Design review of a minibinder against FlgD

The target was the flagellar basal-body rod modification protein FlgD from Carboxydocella, possibly a single domain of it.

Target sequence: MTISKVQQTTNQGGVAPKANNKDLGKDAFLQLLTTQLRYQDPLRPMEDKDFIAQLAQFSSLEQMQNLNLNVNLLRGTELLGKTVKAKLTDEKGQERVISGLVTAAQKVDGQVKLTVNDQVVSIEQILEVSL

Starting binder sequence: SFFSDDEEIIVPPGDDAGREVVRESVRKSAEEYIEDLEVIVEVLDESGNDELKEEFESRLEALEAFLESL

A model of the two together, with the target as the first chain:
Amino acid sequence: MTISKVQQTTNQGGVAPKANNKDLGKDAFLQLLTTQLRYQDPLRPMEDKDFIAQLAQFSSLEQMQNLNLNVNLLRGTELLGKTVKAKLTDEKGQERVISGLVTAAQKVDGQVKLTVNDQVVSIEQILEVSL
Amino acid sequence: SFFSDDEEIIVPPGDDAGREVVRESVRKSAEEYIEDLEVIVEVLDESGNDELKEEFESRLEALEAFLESL
């Protein structure tokens, strides 16, 4: 029983990798793929075709999310100074539409938010852009 | 990635320099994604994942066109 509760605690995910896992996971995946490609093994196919496909889709999803976040921020900056309509859901679950000038675009907690008439909305809540 | 992991970025109206920084961030992200997709396509080719390779090639082409439009 030399491998004790410390290993299990590490396995249970109290370890730092979760805090940085998004960026570190992508970099580790690409490093693994690059290693397999550089490496004089043209005669040896990738041994686990389905596993490689899953890693490729996972890496691409994370990269797409990163790019999408930055594209949304750029779209938000292009709305600055324009009048927009946005849909809000209040705390009672009622939906309403506001219209007003976009006065800020910000990236917060992996989301893009805009300030419209002193209210913070998600860029996905924008319905129309005018003028 | 020293800049954008958990930081909040606020761009006020009339800040042309701030908008250009954001545009360059999009360009950089797209270029990095393109580089990653090129590796992924090659790995999928070597592993015999031909159908998935074609999907990623189409994505790569769309992303390159997006980068040119940027």
């Amino acid at each position: 029983m030399t491998i004790s509760k410390v290993q299990q605690t590490t396995n249970q995910g109290g370890v730092a990798p979760k805090a940085n896992n998004k960026d570190l996971g992508k970099d580790a995946f690409l490093q693994l793929l690059t290693t397999q490609l550089r490496y004089q093994d043209p005669l040896r196919p990738m041994e686990d075709k389905d596993f490689i496909a899953q890693l490729a889709q996972f890496s691409s999803l994370e990269q797409m999310q990163n790019l999408n976040l930055n594209v949304n921020l750029l779209r938000g900056t292009e709305l600055l100074g324009k009048t927009v309509k946005a849909k809000l859901t209040d705390e009672k679950g009622q939906e309403r539409v506001i219209s007003g000038l976009v006065t800020a675009a910000q990236k917060v907690d992996g989301q893009v938010k805009l300030t419209v008439n002193d209210q913070v909305v998600s860029i996905e809540q924008i319905l129309e852009v005018s003028l | 990635s020293f800049f954008s992991d958990d930081e909040e970025i606020i761009v006020p109206p009339g800040d042309d320099a701030g908008r250009e920084v954001v545009r360059e961030s999009v360009r950089k992200s797209a270029e990095e994604y393109i580089e990653d997709l090129e590796v992924i396509v090659e790995v999928l080719d070597e592993s015999g994942n031909d159908e998935l390779k074609e999907e990623f090639e189409s994505r790569l082409e769309a992303l390159e066109a997006f980068l040119e439009s940027l």

All structures and binding outcomes here came from computational predictions, and none was measured in an experiment.

The first step changed binder Val26 to Leu. The valine sat in the first helix, against target Asn70, Val71 and Leu74. The calculation strongly disfavored the swap, and the starting design remained the current lead. No reliable bound arrangement emerged, so the leucine's contacts were unknown. Leucine is just as nonpolar as valine but reaches farther, which suggested that this site had little spare room.

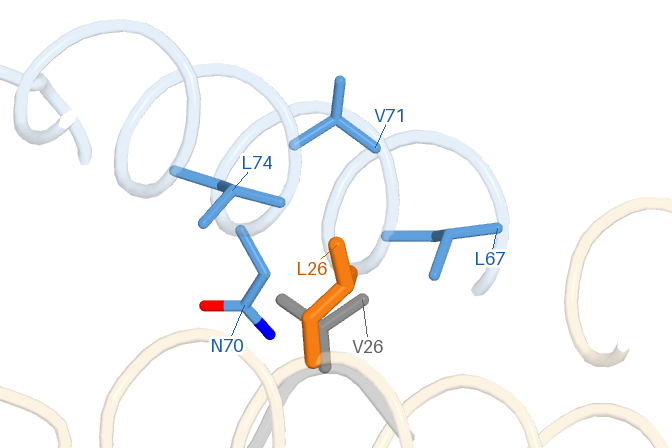
Binder Val26 to Leu, with the old side chain in gray, the new one in orange, and target Leu67, Asn70, Val71 and Leu74 in blue. Throughout, dashed lines are the polar contacts of just the one model drawn; the text follows the consensus of the predictions, so the two can differ.

One helical turn earlier, the next step swapped binder Val22 to Phe. This valine lay against target Leu73, Leu74 and Thr77. The variant scored far below the current lead and could not be placed on the target with confidence. A mostly hydrophobic patch might suit phenylalanine chemically, but the rigid ring was probably too large for the space between the helices.

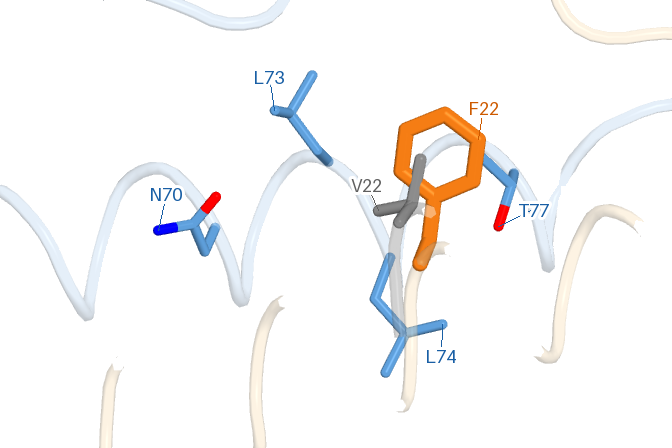
Binder Val22 to Phe, beside target Asn70, Leu73, Leu74 and Thr77.

Binder Ser29 to Thr altered a first-helix residue that touched target Leu67 and hydrogen bonded to target Asn70. The swap was expected to reduce affinity and was dropped. Threonine kept both interactions, but the binder shifted. It gained contacts, including a salt bridge from its Asp36 to target Lys26, while its Tyr33, Leu44 and Gly48 lost contacts with target Leu67, Ala56 and Lys49, respectively. Making room for the extra methyl group may have unsettled the wider fit.

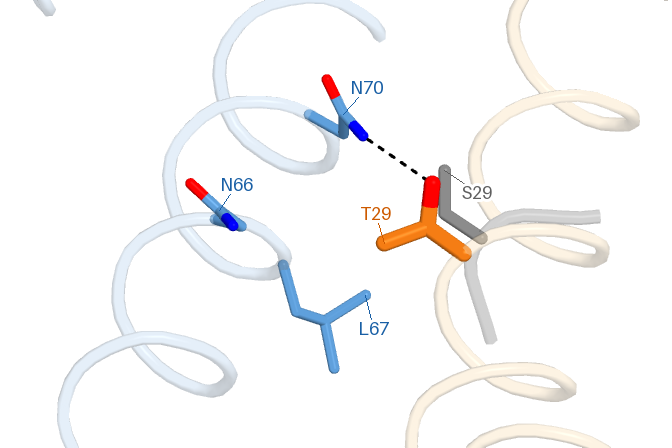
Binder Ser29 to Thr, with target Asn66, Leu67 and Asn70.

Next came binder Glu7 to Met, in the loop before the strand, where the glutamate only grazed target Lys107. The variant scored level with the current lead and was not kept. Methionine made the same marginal contact, and elsewhere binder Arg23 settled against target Leu74. The loop position seemed too peripheral for either a charge or a hydrophobic side chain to matter much.

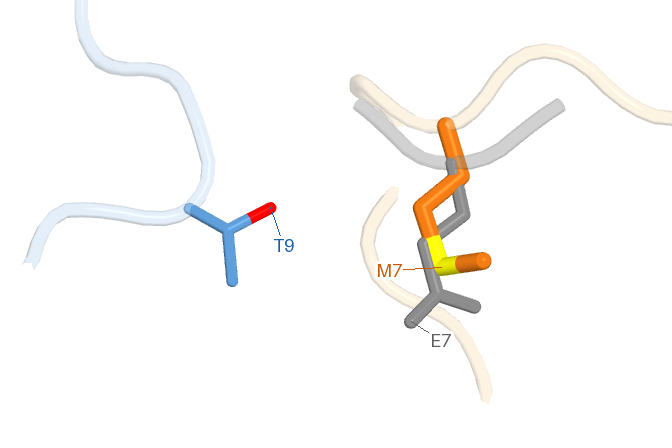
Binder Glu7 to Met, shown with target Thr9.

The fifth step combined binder Asp36 to Leu with Phe56 to Leu. Asp36, in the first helix, touched target Leu30 and Gln63 and hydrogen bonded to the latter. Phe56, in the second helix, covered target Ala56, Gln57 and Ser60. The pair was expected to leave affinity about unchanged and was set aside. In a shifted pose, Leu36 met target Phe29, Ser59 and Gln63, whereas Leu56 scarcely reached target Ser60. Both swaps could have been neutral, or a gain at one could have offset a loss at the other.

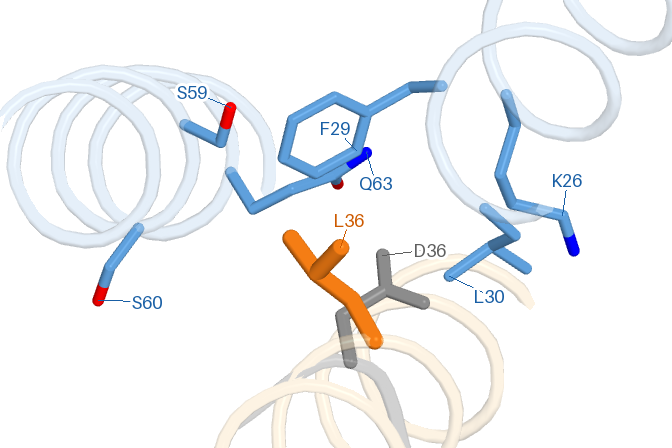
Binder Asp36 to Leu, among target Lys26, Phe29, Leu30, Ser59, Ser60 and Gln63.

Binder Glu8 to Gln was then paired with Val26 to Gln. The loop glutamate brushed target Lys107 and Val108, while the valine nestled among target Asn70, Val71 and Leu74. This combination was expected to hurt binding severely, and it gave no trustworthy pose from which to read contacts. Neither swap was tested alone, but position 26 was the likelier cause. Glutamine, like the earlier leucine, is longer than valine, and its amide is also costly to bury.

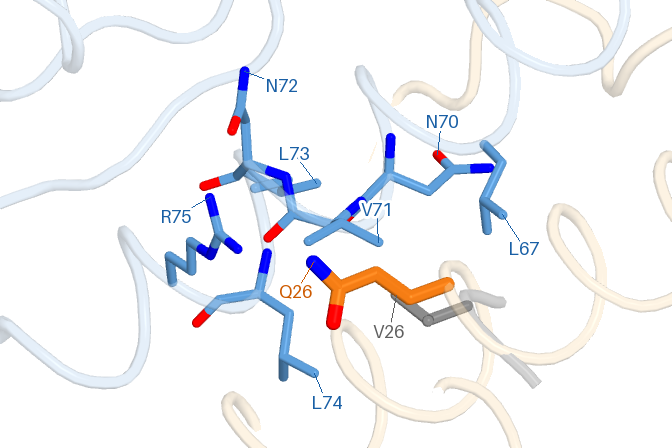
Binder Val26 to Gln, overlaid on the earlier design's pose, near target Leu67, Asn70, Val71 and Leu74.

The following step made two swaps in the binder's first helix, Arg23 to Met and Val39 to Ala. Arg23 lightly touched target Leu74, and Val39 skimmed target Leu33, Thr34 and Leu37. The calculation showed no real preference, so the current lead stood. Met23 rested more fully on target Leu74, Ala39 just reached target Phe29, and binder Arg19 gained a salt bridge to target Glu78. Both original side chains lay at the edge of the interface, which may explain the tolerance.

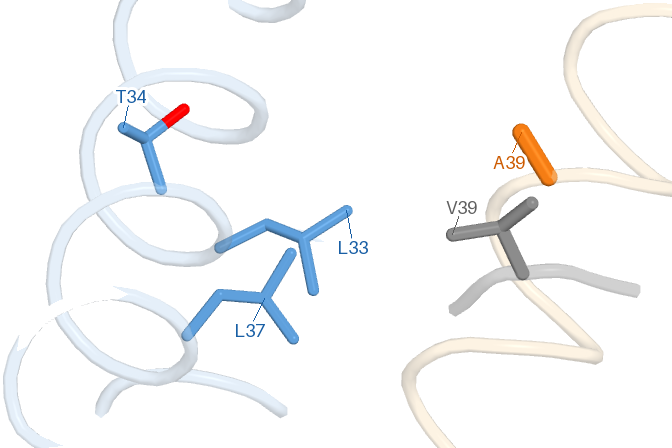
Binder Val39 to Ala, with target Leu33, Thr34 and Leu37.

Binder Arg23 to Glu reversed the charge of the residue that grazed target Leu74. Predicted affinity stayed about the same, and the swap was not carried forward. Glutamate leaned on that same leucine, while a few contacts farther along the binder lapsed. With positive, neutral and negative side chains all tolerated, charge at this position appeared unimportant.

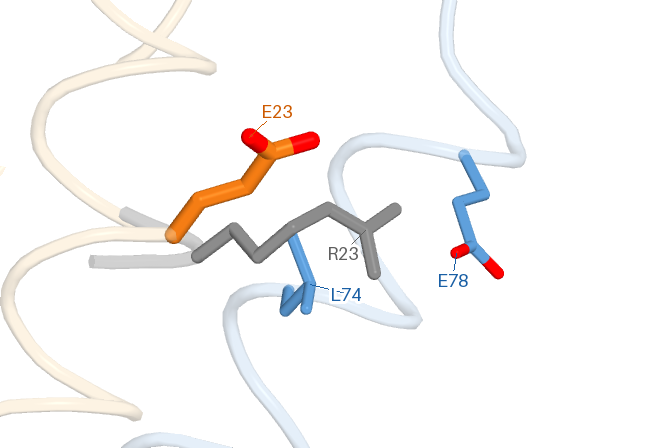
Binder Arg23 to Glu, near target Leu74 and Glu78.

The ninth step made binder Asp36 to Leu by itself, replacing the aspartate that touched target Leu30 and hydrogen bonded to target Gln63. The swap was favored by the calculation, and this variant became the current lead. Leucine gave up the hydrogen bond and lay against target Ser59 and Gln63. Elsewhere, binder Ile9 met target Leu73, binder Arg19 hydrogen bonded to the backbone of target Thr77, and binder Arg59 bonded to target Gln57, although some other contacts were lost. Leucine probably avoided the cost of stripping water from a partly buried charge. The comparison with the fifth step also implied that Phe56 to Leu had cancelled this benefit.

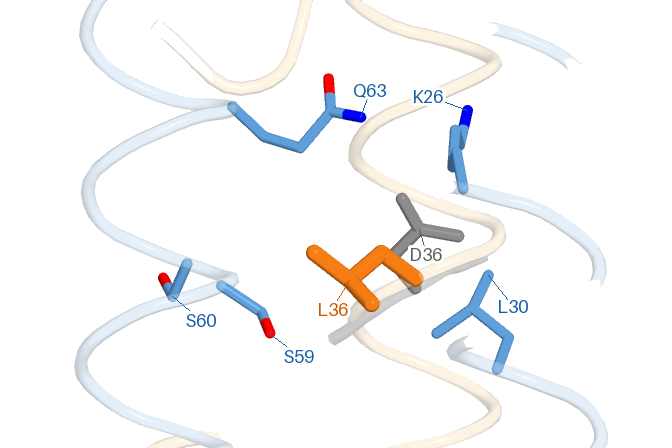
Binder Asp36 to Leu, facing target Lys26, Leu30, Ser59, Ser60 and Gln63.

With Leu36 in place, binder Pro12 to Leu was tried together with Tyr33 to His. The proline, just past the strand, brushed target Leu80 and Thr103. The tyrosine, in the first helix, lay against target Ser60, Gln63 and Met64 and hydrogen bonded to the serine. The pair scored on a par with the current lead and was not retained. Leu12 reached target Ala104, and His33 kept the hydrogen bond and the contacts with target Gln63 and Met64. The pose moved, bringing binder Phe2 and Phe3 onto target Phe29 while the second helix lost contacts, so gains and losses may have balanced.

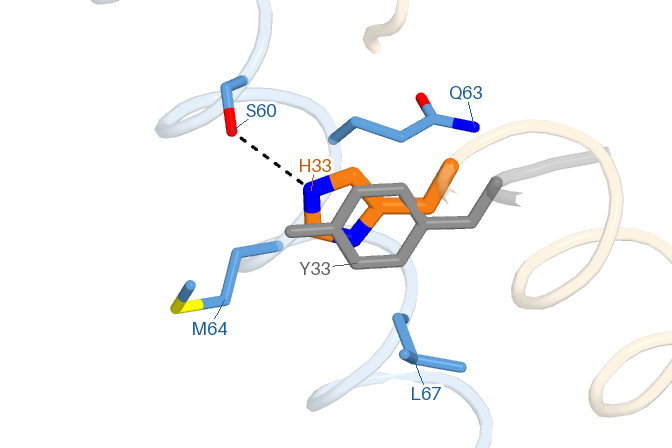
Binder Tyr33 to His, with target Ser60, Gln63, Met64 and Leu67.

Another step joined binder Ser4 to Asn with Tyr33 to Phe. The loop serine had no stable target contact, while the tyrosine supplied both ring contacts and the hydrogen bond to target Ser60. The swaps were expected neither to help nor to hurt, and were left behind. Asn4 also found no steady partner. Phe33 stayed against target Ser60, Gln63 and Met64 without the hydrogen bond, suggesting that the hydroxyl was dispensable.

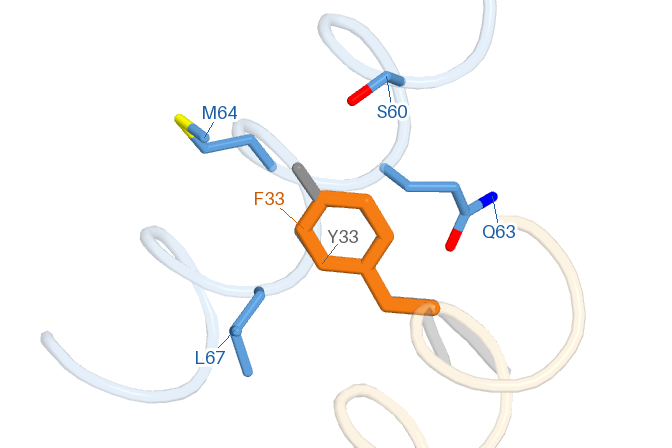
Binder Tyr33 to Phe, beside target Ser60, Gln63, Met64 and Leu67.

The twelfth step changed binder Pro12 to Arg and Glu32 to Gln. Both old residues made only glancing contacts, the proline with target Leu80 and Thr103, and the first-helix glutamate with target Lys26 and Gln63. Together the swaps were expected to enhance affinity, and both entered the current lead. Arg12 loosely bordered target Leu80, Thr103 and Ala104, while Gln32 rested on target Lys22. As the pose shifted, binder Ile10 gained target Ala104, but binder Val43 lost target Leu37 and binder Glu8 came near the like-charged target Asp109. A better-seated strand was one possible reason, though these mixed contacts gave no clear explanation and neither swap could be credited alone.

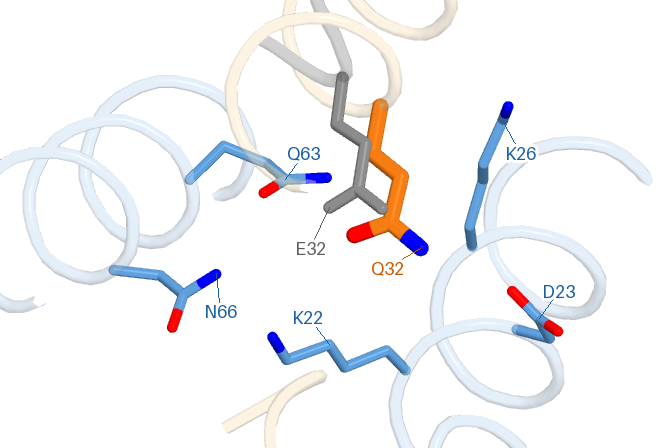
Binder Glu32 to Gln, among target Lys22, Asp23, Lys26, Gln63 and Asn66.

Binder Ile9 to Trp and Ile40 to Phe then enlarged two hydrophobic residues. Ile9, in the strand, touched target Leu73 and paired through a backbone hydrogen bond with target Lys107. Ile40, in the first helix, contacted target Phe29 and Ala56. The variant scored about even with the current lead, which was kept. Trp9 preserved the backbone bond but lost target Leu73, and Phe40 spread across target Leu37, Leu55, Ala56 and Ser59. The binder shifted and its Val22 lost target Thr77, so the added bulk seemed merely to trade some contacts for others.

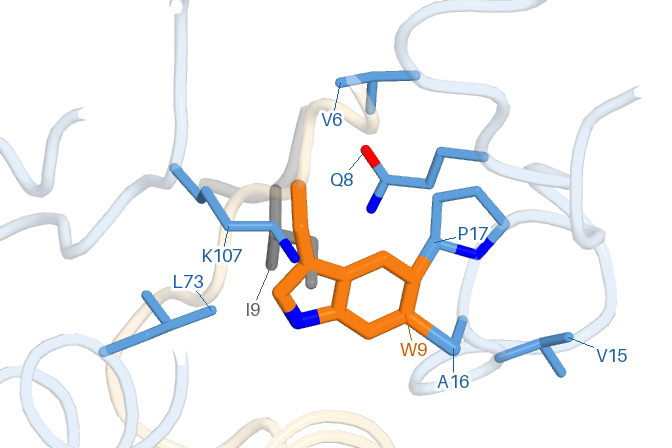
Binder Ile9 to Trp, with target residues including Val6, Pro17, Leu73 and Lys107.

Binder Ile9 to Lys came next, along with Tyr33 to Trp. The isoleucine had engaged target Leu73 and Lys107, and the tyrosine target Ser60, Gln63 and Met64. The pair was heavily disfavored by the calculation and discarded. In the altered pose, Trp33 still hydrogen bonded to target Ser60 and touched target Gln63, Met64 and Leu67. Lys9 lost both the leucine contact and the backbone bond, and only skimmed target Ala105, Gln106 and Lys107. A positive charge near that target lysine may have loosened the strand, although a penalty from the bulky tryptophan could not be excluded.

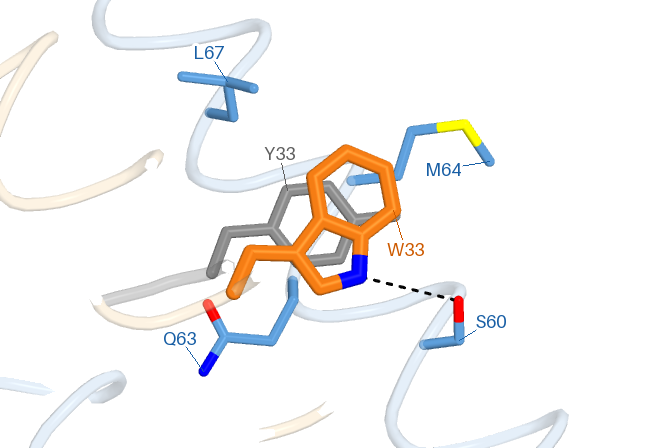
Binder Tyr33 to Trp, facing target Ser60, Gln63, Met64 and Leu67.

At the end of the first helix, binder Ser47 to Ala replaced a residue in faint contact with target Lys49. The calculation was essentially indifferent, and the serine stayed. Alanine sat against that lysine and hydrogen bonded to it through the binder backbone, while the pose shifted and binder Ile40 lost target Phe29. The local gain may have been too small to count, or offset by that loss.

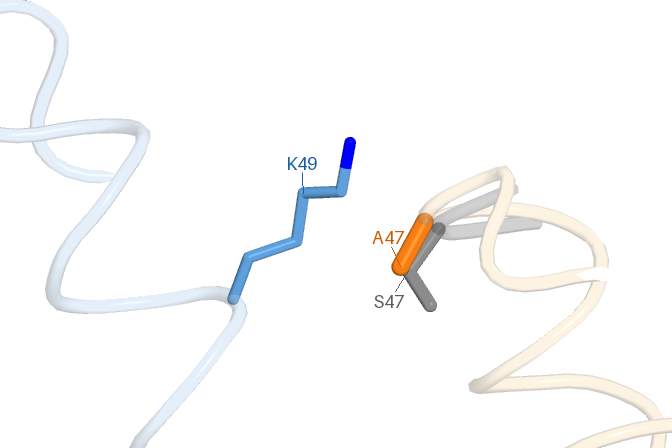
Binder Ser47 to Ala, next to target Lys49.

Binder Ile9 to Val shortened the strand residue that touched target Leu73 and paired with target Lys107. Expected affinity was about the same, so the current lead was unchanged. Despite a shift in pose, valine kept the backbone bond and contacted both target residues. Like isoleucine, it is nonpolar and branched close to the backbone, which probably suited the strand equally well.

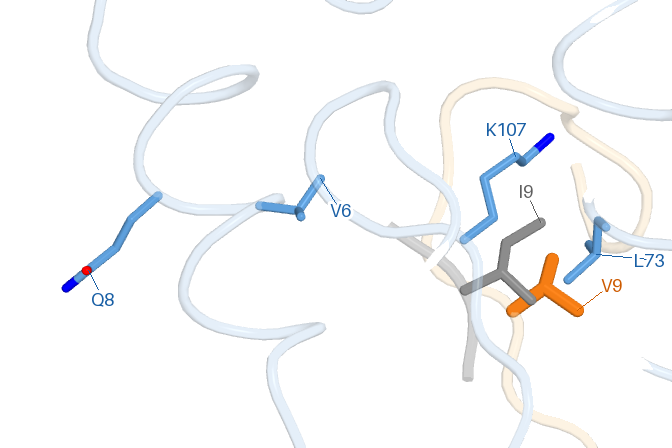
Binder Ile9 to Val, with target Val6, Gln8, Leu73 and Lys107.

The best design overall came from the twelfth step and carried Pro12 to Arg, Glu32 to Gln and Asp36 to Leu. It scored far above the starting binder, and its interface was predicted with confidence.

Final binder sequence: SFFSDDEEIIVRPGDDAGREVVRESVRKSAEQYIELLEVIVEVLDESGNDELKEEFESRLEALEAFLESL

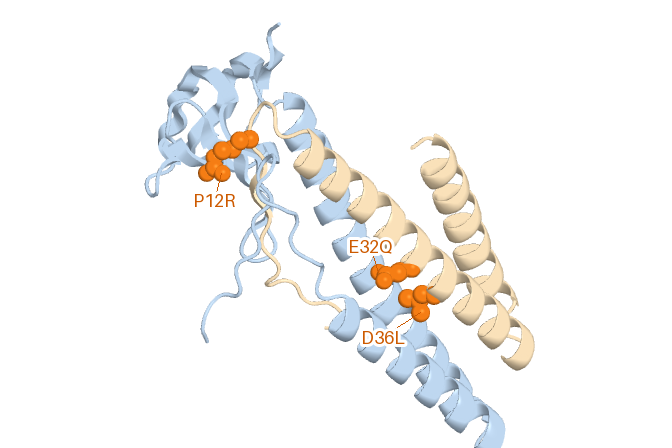
The final complex, with the target in pale blue, the binder in pale orange and the side chains that differ from the start as orange spheres.

Overall, the predictions favored a binder that paired a short strand with target Ala105 and Lys107 and laid a long helix along the target's helical surface. In the strand, binder Val11 covered target Thr77 and Leu80, and binder position 9 suited a nonpolar residue such as isoleucine or valine. In the helix, small valines were favored at binder positions 22 and 26, facing the target stretch from Asn70 to Thr77, and serine was preferred to threonine at 29.

Farther along the binder, the predictions accepted tyrosine, phenylalanine or histidine at 33 and preferred leucine to aspartate at 36. By inference, they also favored keeping phenylalanine at 56, over target Ala56, Gln57 and Ser60. Binder Arg12 and Gln32 were supported only as a pair, while the swaps tried at 4, 7, 23, 39 and 47 showed little effect. The changes to avoid, according to the calculation, were extra bulk at binder positions 22, 26 and 29, and lysine at 9 combined with tryptophan at 33.